The binder covered a patch of the head decoration protein built mainly from beta strands, with loops and a short helical stretch at its margins. Aliphatic and aromatic side chains lay exposed there, interspersed with acidic groups and backbone atoms available for hydrogen bonding.

Target sequence: MKRDRVEMIVPVDVSADMDAGTILEYDSTNHYYTAYSSGTPVAVLLEDVTAGQSPATAKVLFEGEIDEDDLASTPDEDVKAALRNVGIYVISTTNVNY

Starting binder sequence: SSERRILPYMQALEAQFFYYIQELEENGEGDEEEVEELYNFAEDLKDMLEDGDFEGFFELMEEFVEEYYFEELQVKFRQVQRLVERAAD

The predicted pose of the binder on its target:
């Protein structure tokens, strides 16, 4: 069966710039998605966020495949496992010359 | 587990709800009493997520979307509802 891709526009932390590919956690105090640091990886940012932007929303990946090269940082195996738990699969595509 | 797979969608709904209240407040479209009541609903939603009461969360959200017609929130609510039903298989 084909793997579903789920993207949503959701509230995000605009206190600082975030690059597309930033792995996200949910901030339950401020009720938005913010850069993963100490919480649980649950999503991946799909577009750049500029500090102070309005609207404070952005497109975010909730399920599907994402190339490791498209992530803003290299996830370790624990982060990859957490993303897999929510249906996000980090894949590796090798650039090959003929 | 299915709870791990649906939690991010539940959080996205909660986030959208808080964002809606903040927009209403900033635009001056709700009076002070109405905004206060909405924040009370938001606190109940937060508590339900913390307790893992996803059924109560959906009941409260459905009650809200029927009373306060806000197209973006209603669309997201139905999307999450379908995703949760899929994960329950």
């Amino acid at each position: 069966m084909k793997r579903d891709r789920v993207e949503m526009i959701v509230p995000v932390d605009v206190s600082a710039d975030m690059d597309a590919g930033t792995i996200l956690e949910y901030d339950s105090t401020n009720h938005y998605y913010t850069a993963y640091s100490s919480g649980t990886p649950v999503a991946v940012l799909l577009e750049d966020v500029t500090a102070g932007q309005s609207p404070a929303t952005a497109k975010v990946l909730f399920e599907g495949e994402i190339d490791e090269d498209d992530l803003a940082s290299t996830p370790d195996e624990d982060v990859k496992a957490a993303l897999r738990n929510v249906g996000i699969y980090v894949i590796s595509t090798t650039n090959v010359n003929y | 587990s299915s709870e791990r797979r649906i939690l991010p969608y539940m959080q996205a709904l909660e986030a959208q709800f808080f964002y809606y209240i903040q927009e209403l407040e900033e635009n001056g479209e709700g009076d002070e009493e109405e905004v206060e009541e909405l924040y009370n609903f938001a606190e109940d939603l937060k508590d339900m997520l913390e307790d893992g009461d996803f059924e109560g969360f959906f009941e409260l959200m459905e009650e809200f979307v029927e009373e306060y017609y806000f197209e973006e929130l209603q669309v997201k609510f139905r999307q999450v509802q379908r995703l949760v039903e899929r994960a329950a298989d």

The binder, an 89-residue helical miniprotein, presented its first and fourth helices to this surface. Each variant was compared with the template, meaning the best design up to that point, which was initially the starting binder. All structures and effects on binding described here were computed, not measured.

The replacements R4F and R86M were predicted to be tolerated. In the binder's first helix, Arg4 had rested against target Asn85, which phenylalanine only grazed. In the fourth helix, methionine gave up the salt bridges from Arg86 to target Asp4 and Glu63. Those ion pairs appeared dispensable, perhaps because water competed for the charges. The template was unchanged.

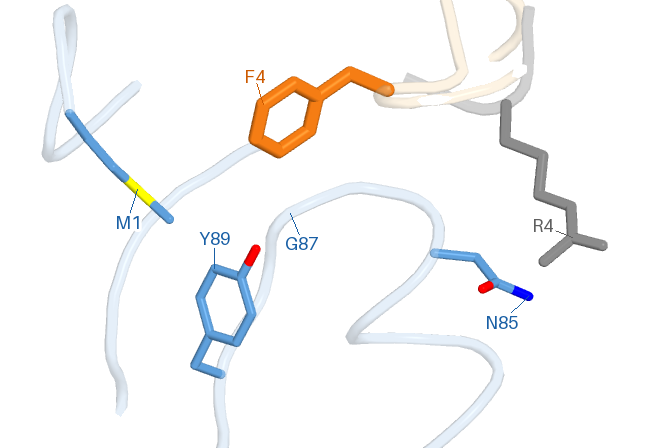
R4F near target Asn85, Gly87 and Tyr89, with the old binder laid onto the new pose, the old side chain gray, the new one orange and target residues blue. These views use one predicted model apiece and draw its polar contacts as dashes; the text goes by what most predictions agree on, which may be fewer bonds.

With Y19F and F41Y, the modelled interaction stayed about the same. Binder Tyr19, in the first helix, had touched target Pro11 and Thr57. Phenylalanine kept these partners and added Pro55 and Ala56, suggesting that the ring mattered more than its hydroxyl. Position 41, in the second helix, had no lasting target contact in either form. Neither replacement was retained.

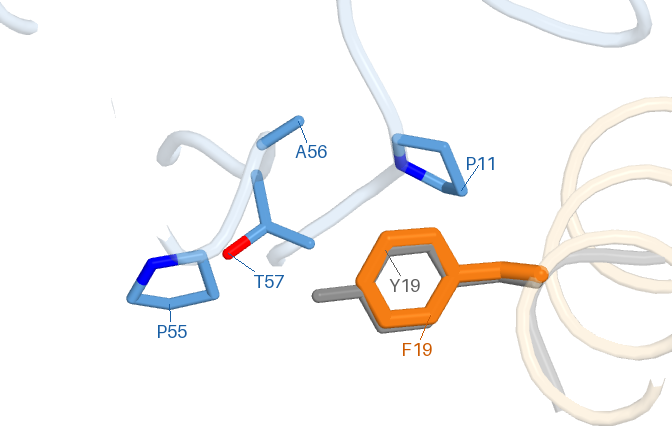
Y19F beside target Pro11, Pro55, Ala56 and Thr57.

Combining R5W, Q11L and L83F made the modelled interaction much weaker. In the template, binder Arg5 had paired with target Glu63, Gln11 had touched Tyr26 and shared a backbone hydrogen bond with it, and Leu83 had met Val6. The variant could not be placed reliably on the target. Crowding by the larger rings was conceivable, but no single replacement could be blamed.

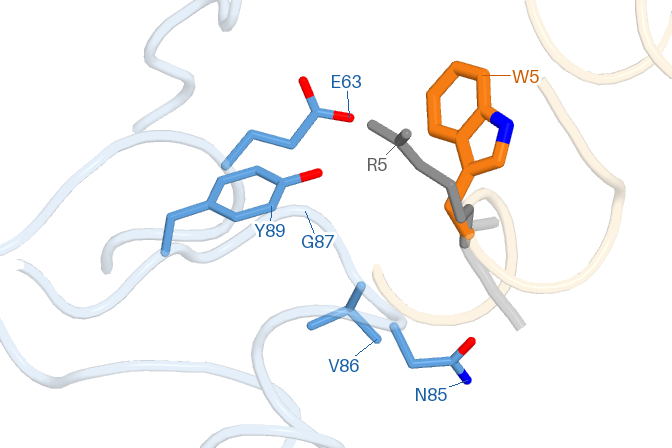
R5W with target Glu63, Asn85, Val86, Gly87 and Tyr89.

R4Q together with R86G left predicted binding essentially unchanged. Binder Gln4 lay against target Asn85, as arginine had, while glycine abolished the salt bridges to target Asp4 and Glu63. Binder Arg5 also came near the like-charged target Arg3. The template stayed, although neither replaced arginine seemed essential.

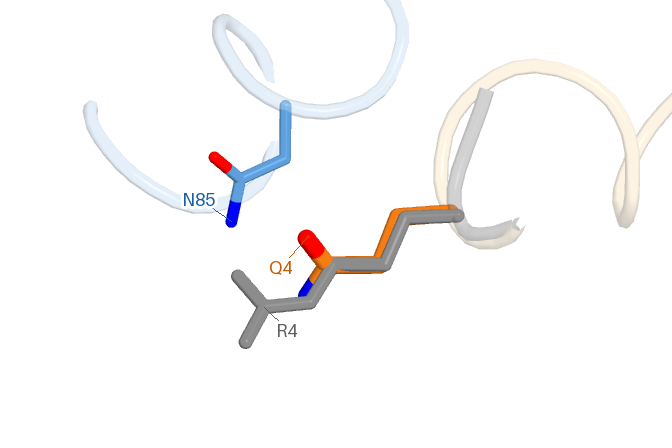
R4Q beside target Asn85.

The pair A12V and V65L was predicted to be advantageous and gave a new template. Binder Ala12, midway along the first helix, had touched target Tyr33 and Phe62. Valine preserved those contacts and the backbone hydrogen bond to Tyr33, while extending to Met8 and Val10. Position 65, in the third helix, remained out of steady contact, and binder Pro8 lost touch with target Val42. Better filling of a hydrophobic hollow by valine was the likeliest explanation, although the replacements were not separated.

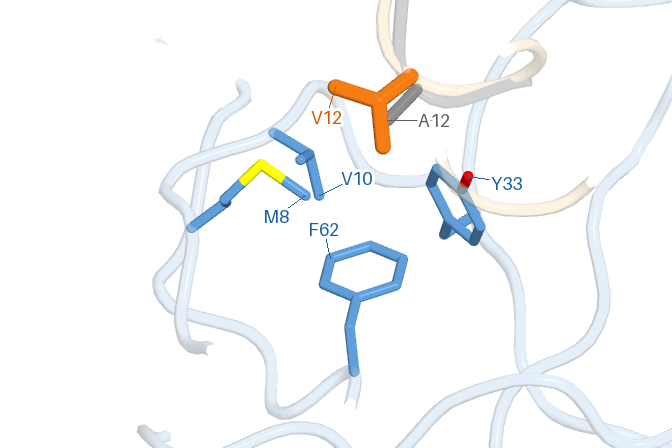
A12V among target Met8, Val10, Tyr33 and Phe62.

When Q16N and Q79I were introduced, the modelled interaction got weaker. Binder position 16, in the first helix, merely brushed the target around Ile9 and Pro11 with either amide. In the fourth helix, Gln79 had lain against target Met8, but isoleucine scarcely reached it, and binder Pro8 lost target Phe62. Added hydrophobicity had brought no closer fit, and the variant was set aside.

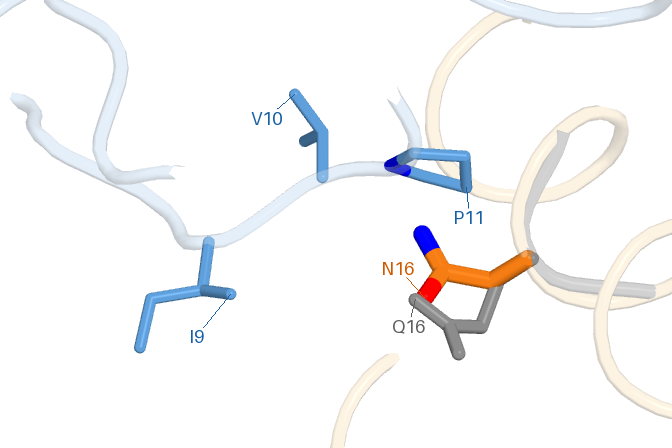
Q16N near target Ile9, Val10 and Pro11.

R4L, R5L and Y19F together made the modelled interaction stronger. In this template, binder Arg4 had hydrogen bonded to target Asn85, while Arg5 had touched Val86 and Gly87 and hydrogen bonded to Tyr89. The leucines surrendered the hydrogen bonds but held contact with Asn85 and Val86, respectively. Binder Phe19 added target Ala56 to Pro11 and Thr57. Since Y19F had earlier appeared in a neutral pair, the leucines may have contributed more, possibly by being cheaper to bury than arginine. All three replacements were carried forward.

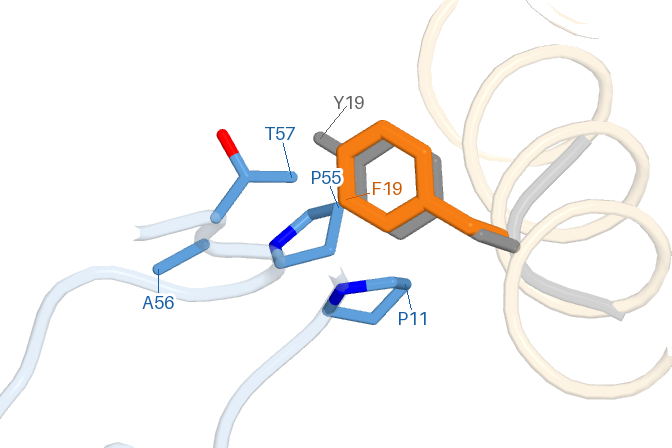
Y19F with target Pro11, Pro55, Ala56 and Thr57.

In the fourth helix, K76N and R78K were predicted to be severely damaging. Binder Asn76 hydrogen bonded to the backbone of target Ile9, as lysine had, and position 78 made no steady contact before or after. The losses lay in the first helix, where binder Leu4, Pro8 and Glu14 no longer nestled against target Asn85, Phe62 and Tyr26, respectively. The local contacts did not explain so large an effect.

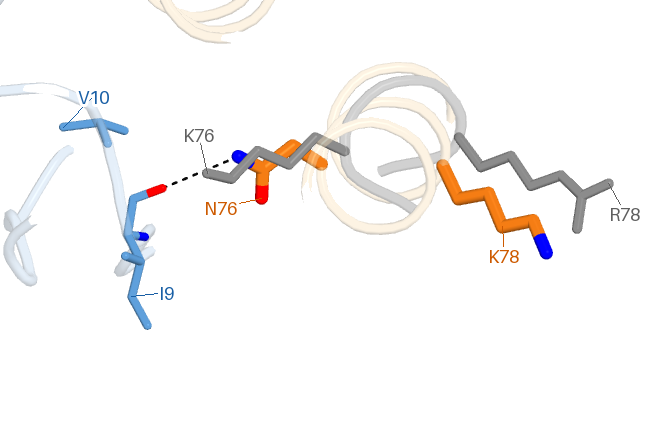
K76N and R78K, with target Ile9 and Val10.

Pairing L5R with K76N weakened the modelled interaction. The restored binder Arg5 traded leucine's contact with target Val86 for a salt bridge to Glu63, and Asn76 again bonded to the Ile9 backbone. Binder Gln16 gained a hydrogen bond to that backbone too, while Glu14 lost its packing with target Tyr26. The additional polar contacts did not make a better design, and the template stood.

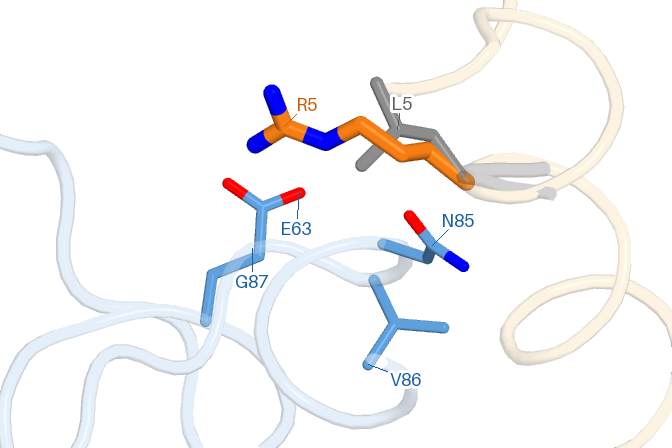
L5R with target Glu63, Asn85, Val86 and Gly87.

A much weaker modelled interaction followed Y9F, F18V and G30A. Binder Tyr9, in the first helix, had lain among target Val6, Met8, Phe62 and Glu63, hydrogen bonding to the last. Phenylalanine left this site for Val86. Binder Val18 kept the contact that Phe18 had made with target His31 and added Pro11, while loop position 30 stayed clear of the target. The tyrosine hydroxyl had plausibly held its ring in place, though its removal was not tested alone.

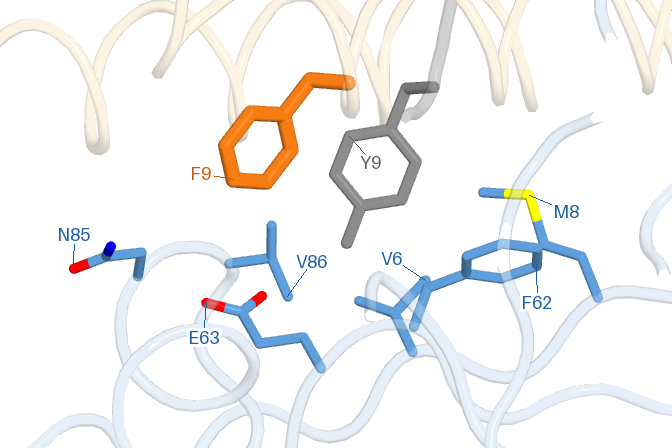
Y9F with target Val6, Met8, Phe62, Glu63, Asn85 and Val86.

K76N combined with A87L was predicted to be highly damaging. This time binder Asn76 only skimmed target Ile9, without lysine's hydrogen bond to the backbone. Position 87, at the end of the fourth helix, formed no stable contact as alanine or leucine. Shorter reach might have contributed, but could not be the whole explanation, since earlier Asn76 variants had kept the bond and still fared poorly.

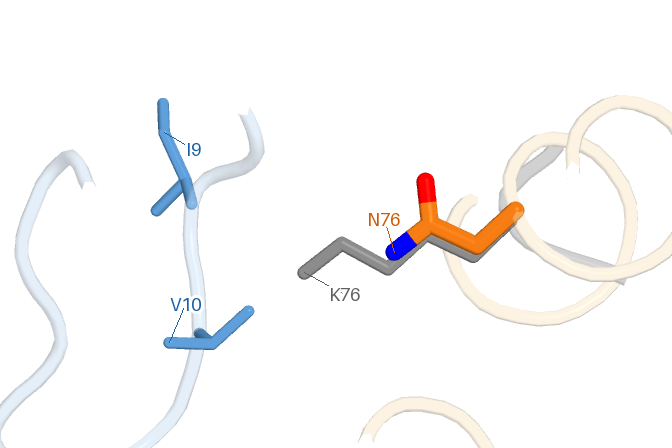
K76N near target Ile9 and Val10.

For V12S and F18V, the modelled interaction became weaker. Binder Ser12 kept target Tyr33 and Phe62 but let go of Met8 and Val10, reverting to the contacts of the original alanine. Binder Val18 still touched target His31, and Glu14 moved its packing from Tyr26 to His31. The result fitted a preference for nonpolar bulk at position 12, although the lost ring at position 18 could also have mattered.

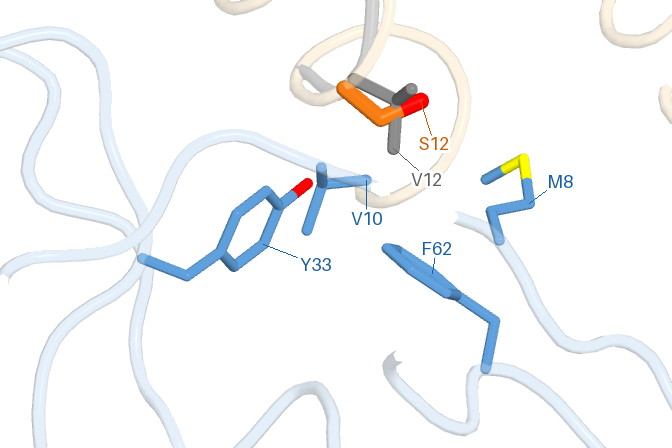
V12S among target Met8, Val10, Tyr33 and Phe62.

Introducing Q22E and E72W sharply weakened the modelled interaction. Neither binder position had made steady contact, and Glu22, in the first helix, still made none. Trp72, in the fourth helix, settled against target Val6, Met8 and Phe62, and the binder shifted. Binder Tyr9 lost its packing with Met8 and Glu63, and Val12 lost its backbone hydrogen bond to target Tyr33. The indole seemed to compete for a surface that Tyr9 already occupied.

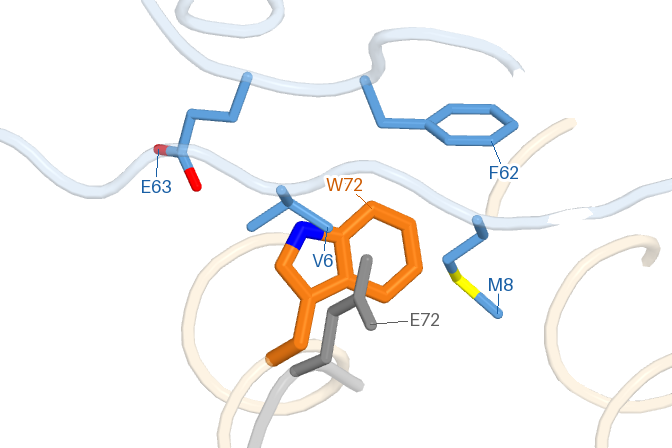
E72W with target Val6, Met8, Phe62 and Glu63, the old binder laid onto the new pose.

The combination of K46E, K76N and Q79I was predicted to be damaging. In the second helix, binder Lys46 had leaned on target His31, whereas glutamate made only glancing contact with His31 and Ser28. Binder Asn76 kept the bond to the target Ile9 backbone and, like Ile79, touched Met8. Meanwhile, binder Leu4 lost target Asn85, and Pro8 lost Phe62 and Val86. A loosened first helix may have outweighed what the fourth retained.

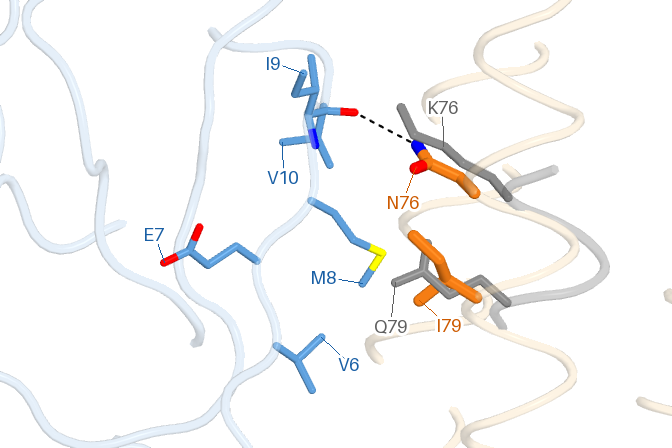
K76N and Q79I beside the target segment from Val6 to Val10.

With L4M and E14A, the modelled interaction was far weaker. Binder Met4 touched target Asn85 much as leucine had. Glu14, however, had both lain against target Tyr26 and hydrogen bonded to it, and alanine was left with only marginal contact. Because position 4 had accepted varied side chains, loss of the glutamate was the more probable cause.

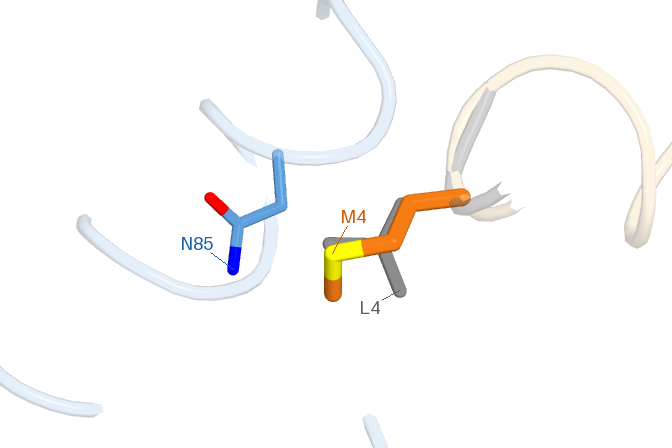
L4M beside target Asn85.

P8V and K46E strengthened the modelled interaction, and this variant became the template. Binder Pro8 had touched target Phe62 and Val86. Valine lay against Val42 and Phe62, and it supplied the backbone NH that proline lacks, which may have regularized the first helix. Binder Glu46 now hydrogen bonded to target His31, where lysine had simply rested. The backbone hydrogen bonds from positions 8 and 12 to target Tyr33 disappeared, but binder Ser1 gained one with Asn85, Leu4 reached Val86 and Leu5 reached Glu63. Either replacement could have contributed, since Glu46 had lacked its hydrogen bond in the earlier, weaker variant.

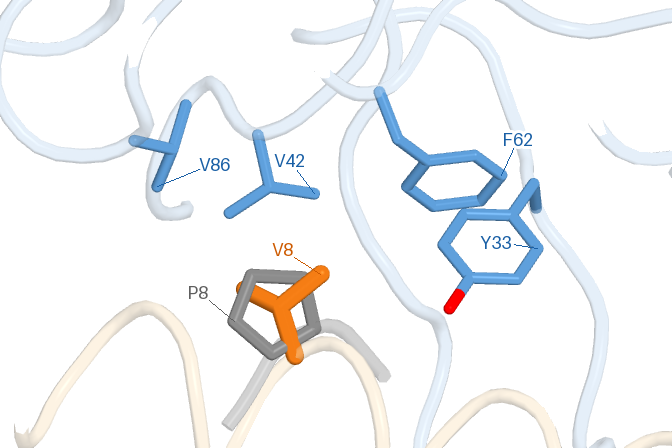
P8V among target Tyr33, Val42, Phe62 and Val86.

On this template, K76N and A87L were predicted to be damaging, though less so than before. Binder Asn76 had no persistent target contact, forfeiting lysine's bond to the Ile9 backbone, and position 87 again remained apart. Binder Gln16 formed a hydrogen bond to that backbone, apparently without making up the loss. Neither replacement was kept.

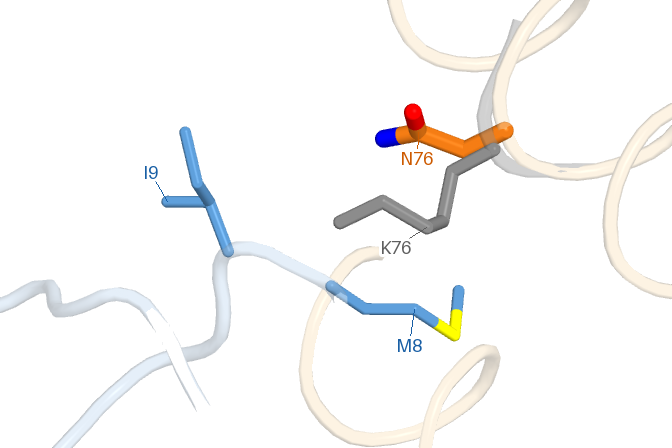
K76N near target Met8 and Ile9.

The best design was therefore the variant that introduced P8V and K46E, which also carried R4L, R5L, A12V, Y19F and V65L. Its interface was modelled with confidence, and its predicted interaction was far stronger than that of the starting binder.

Final binder sequence: SSELLILVYMQVLEAQFFFYIQELEENGEGDEEEVEELYNFAEDLEDMLEDGDFEGFFELMEEFLEEYYFEELQVKFRQVQRLVERAAD

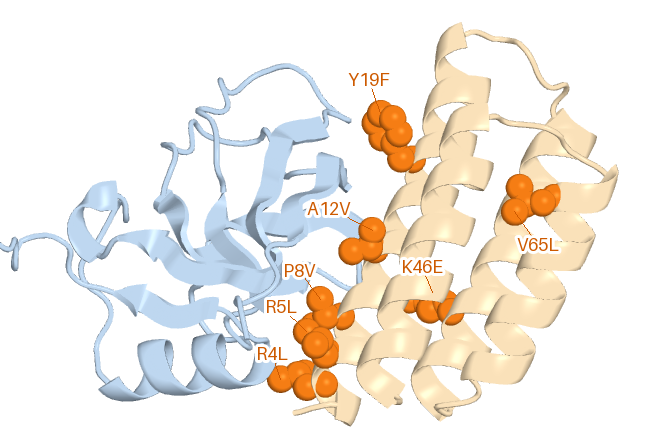
The final complex, with the target pale blue, the binder pale orange and side chains that differ from the start as orange spheres.

The predictions favored a first helix with compact nonpolar side chains: leucines at binder positions 4 and 5 by target Asn85 and Val86, valine at 8 against Val42 and Phe62, and valine at 12 among Met8, Val10, Tyr33 and Phe62. Aromatic rings suited position 18, beside target His31, and position 19, over Pro11 and Thr57. The favored polar contacts joined binder Tyr9 to target Glu63, Glu14 to Tyr26, Glu46 to His31 and Lys76 to the Ile9 backbone, while binder Gln79 and Leu83 covered target Met8 and Val6. The salt bridges of binder Arg86 appeared optional.

The predictions disfavored asparagine at binder position 76, which accompanied a weaker result wherever it appeared. They also argued against removing the Tyr9 hydroxyl, shrinking positions 12, 14 or 18, placing isoleucine at 79, or adding tryptophan at 5 or 72. Because replacements always came in groups, these preferences remained inferences.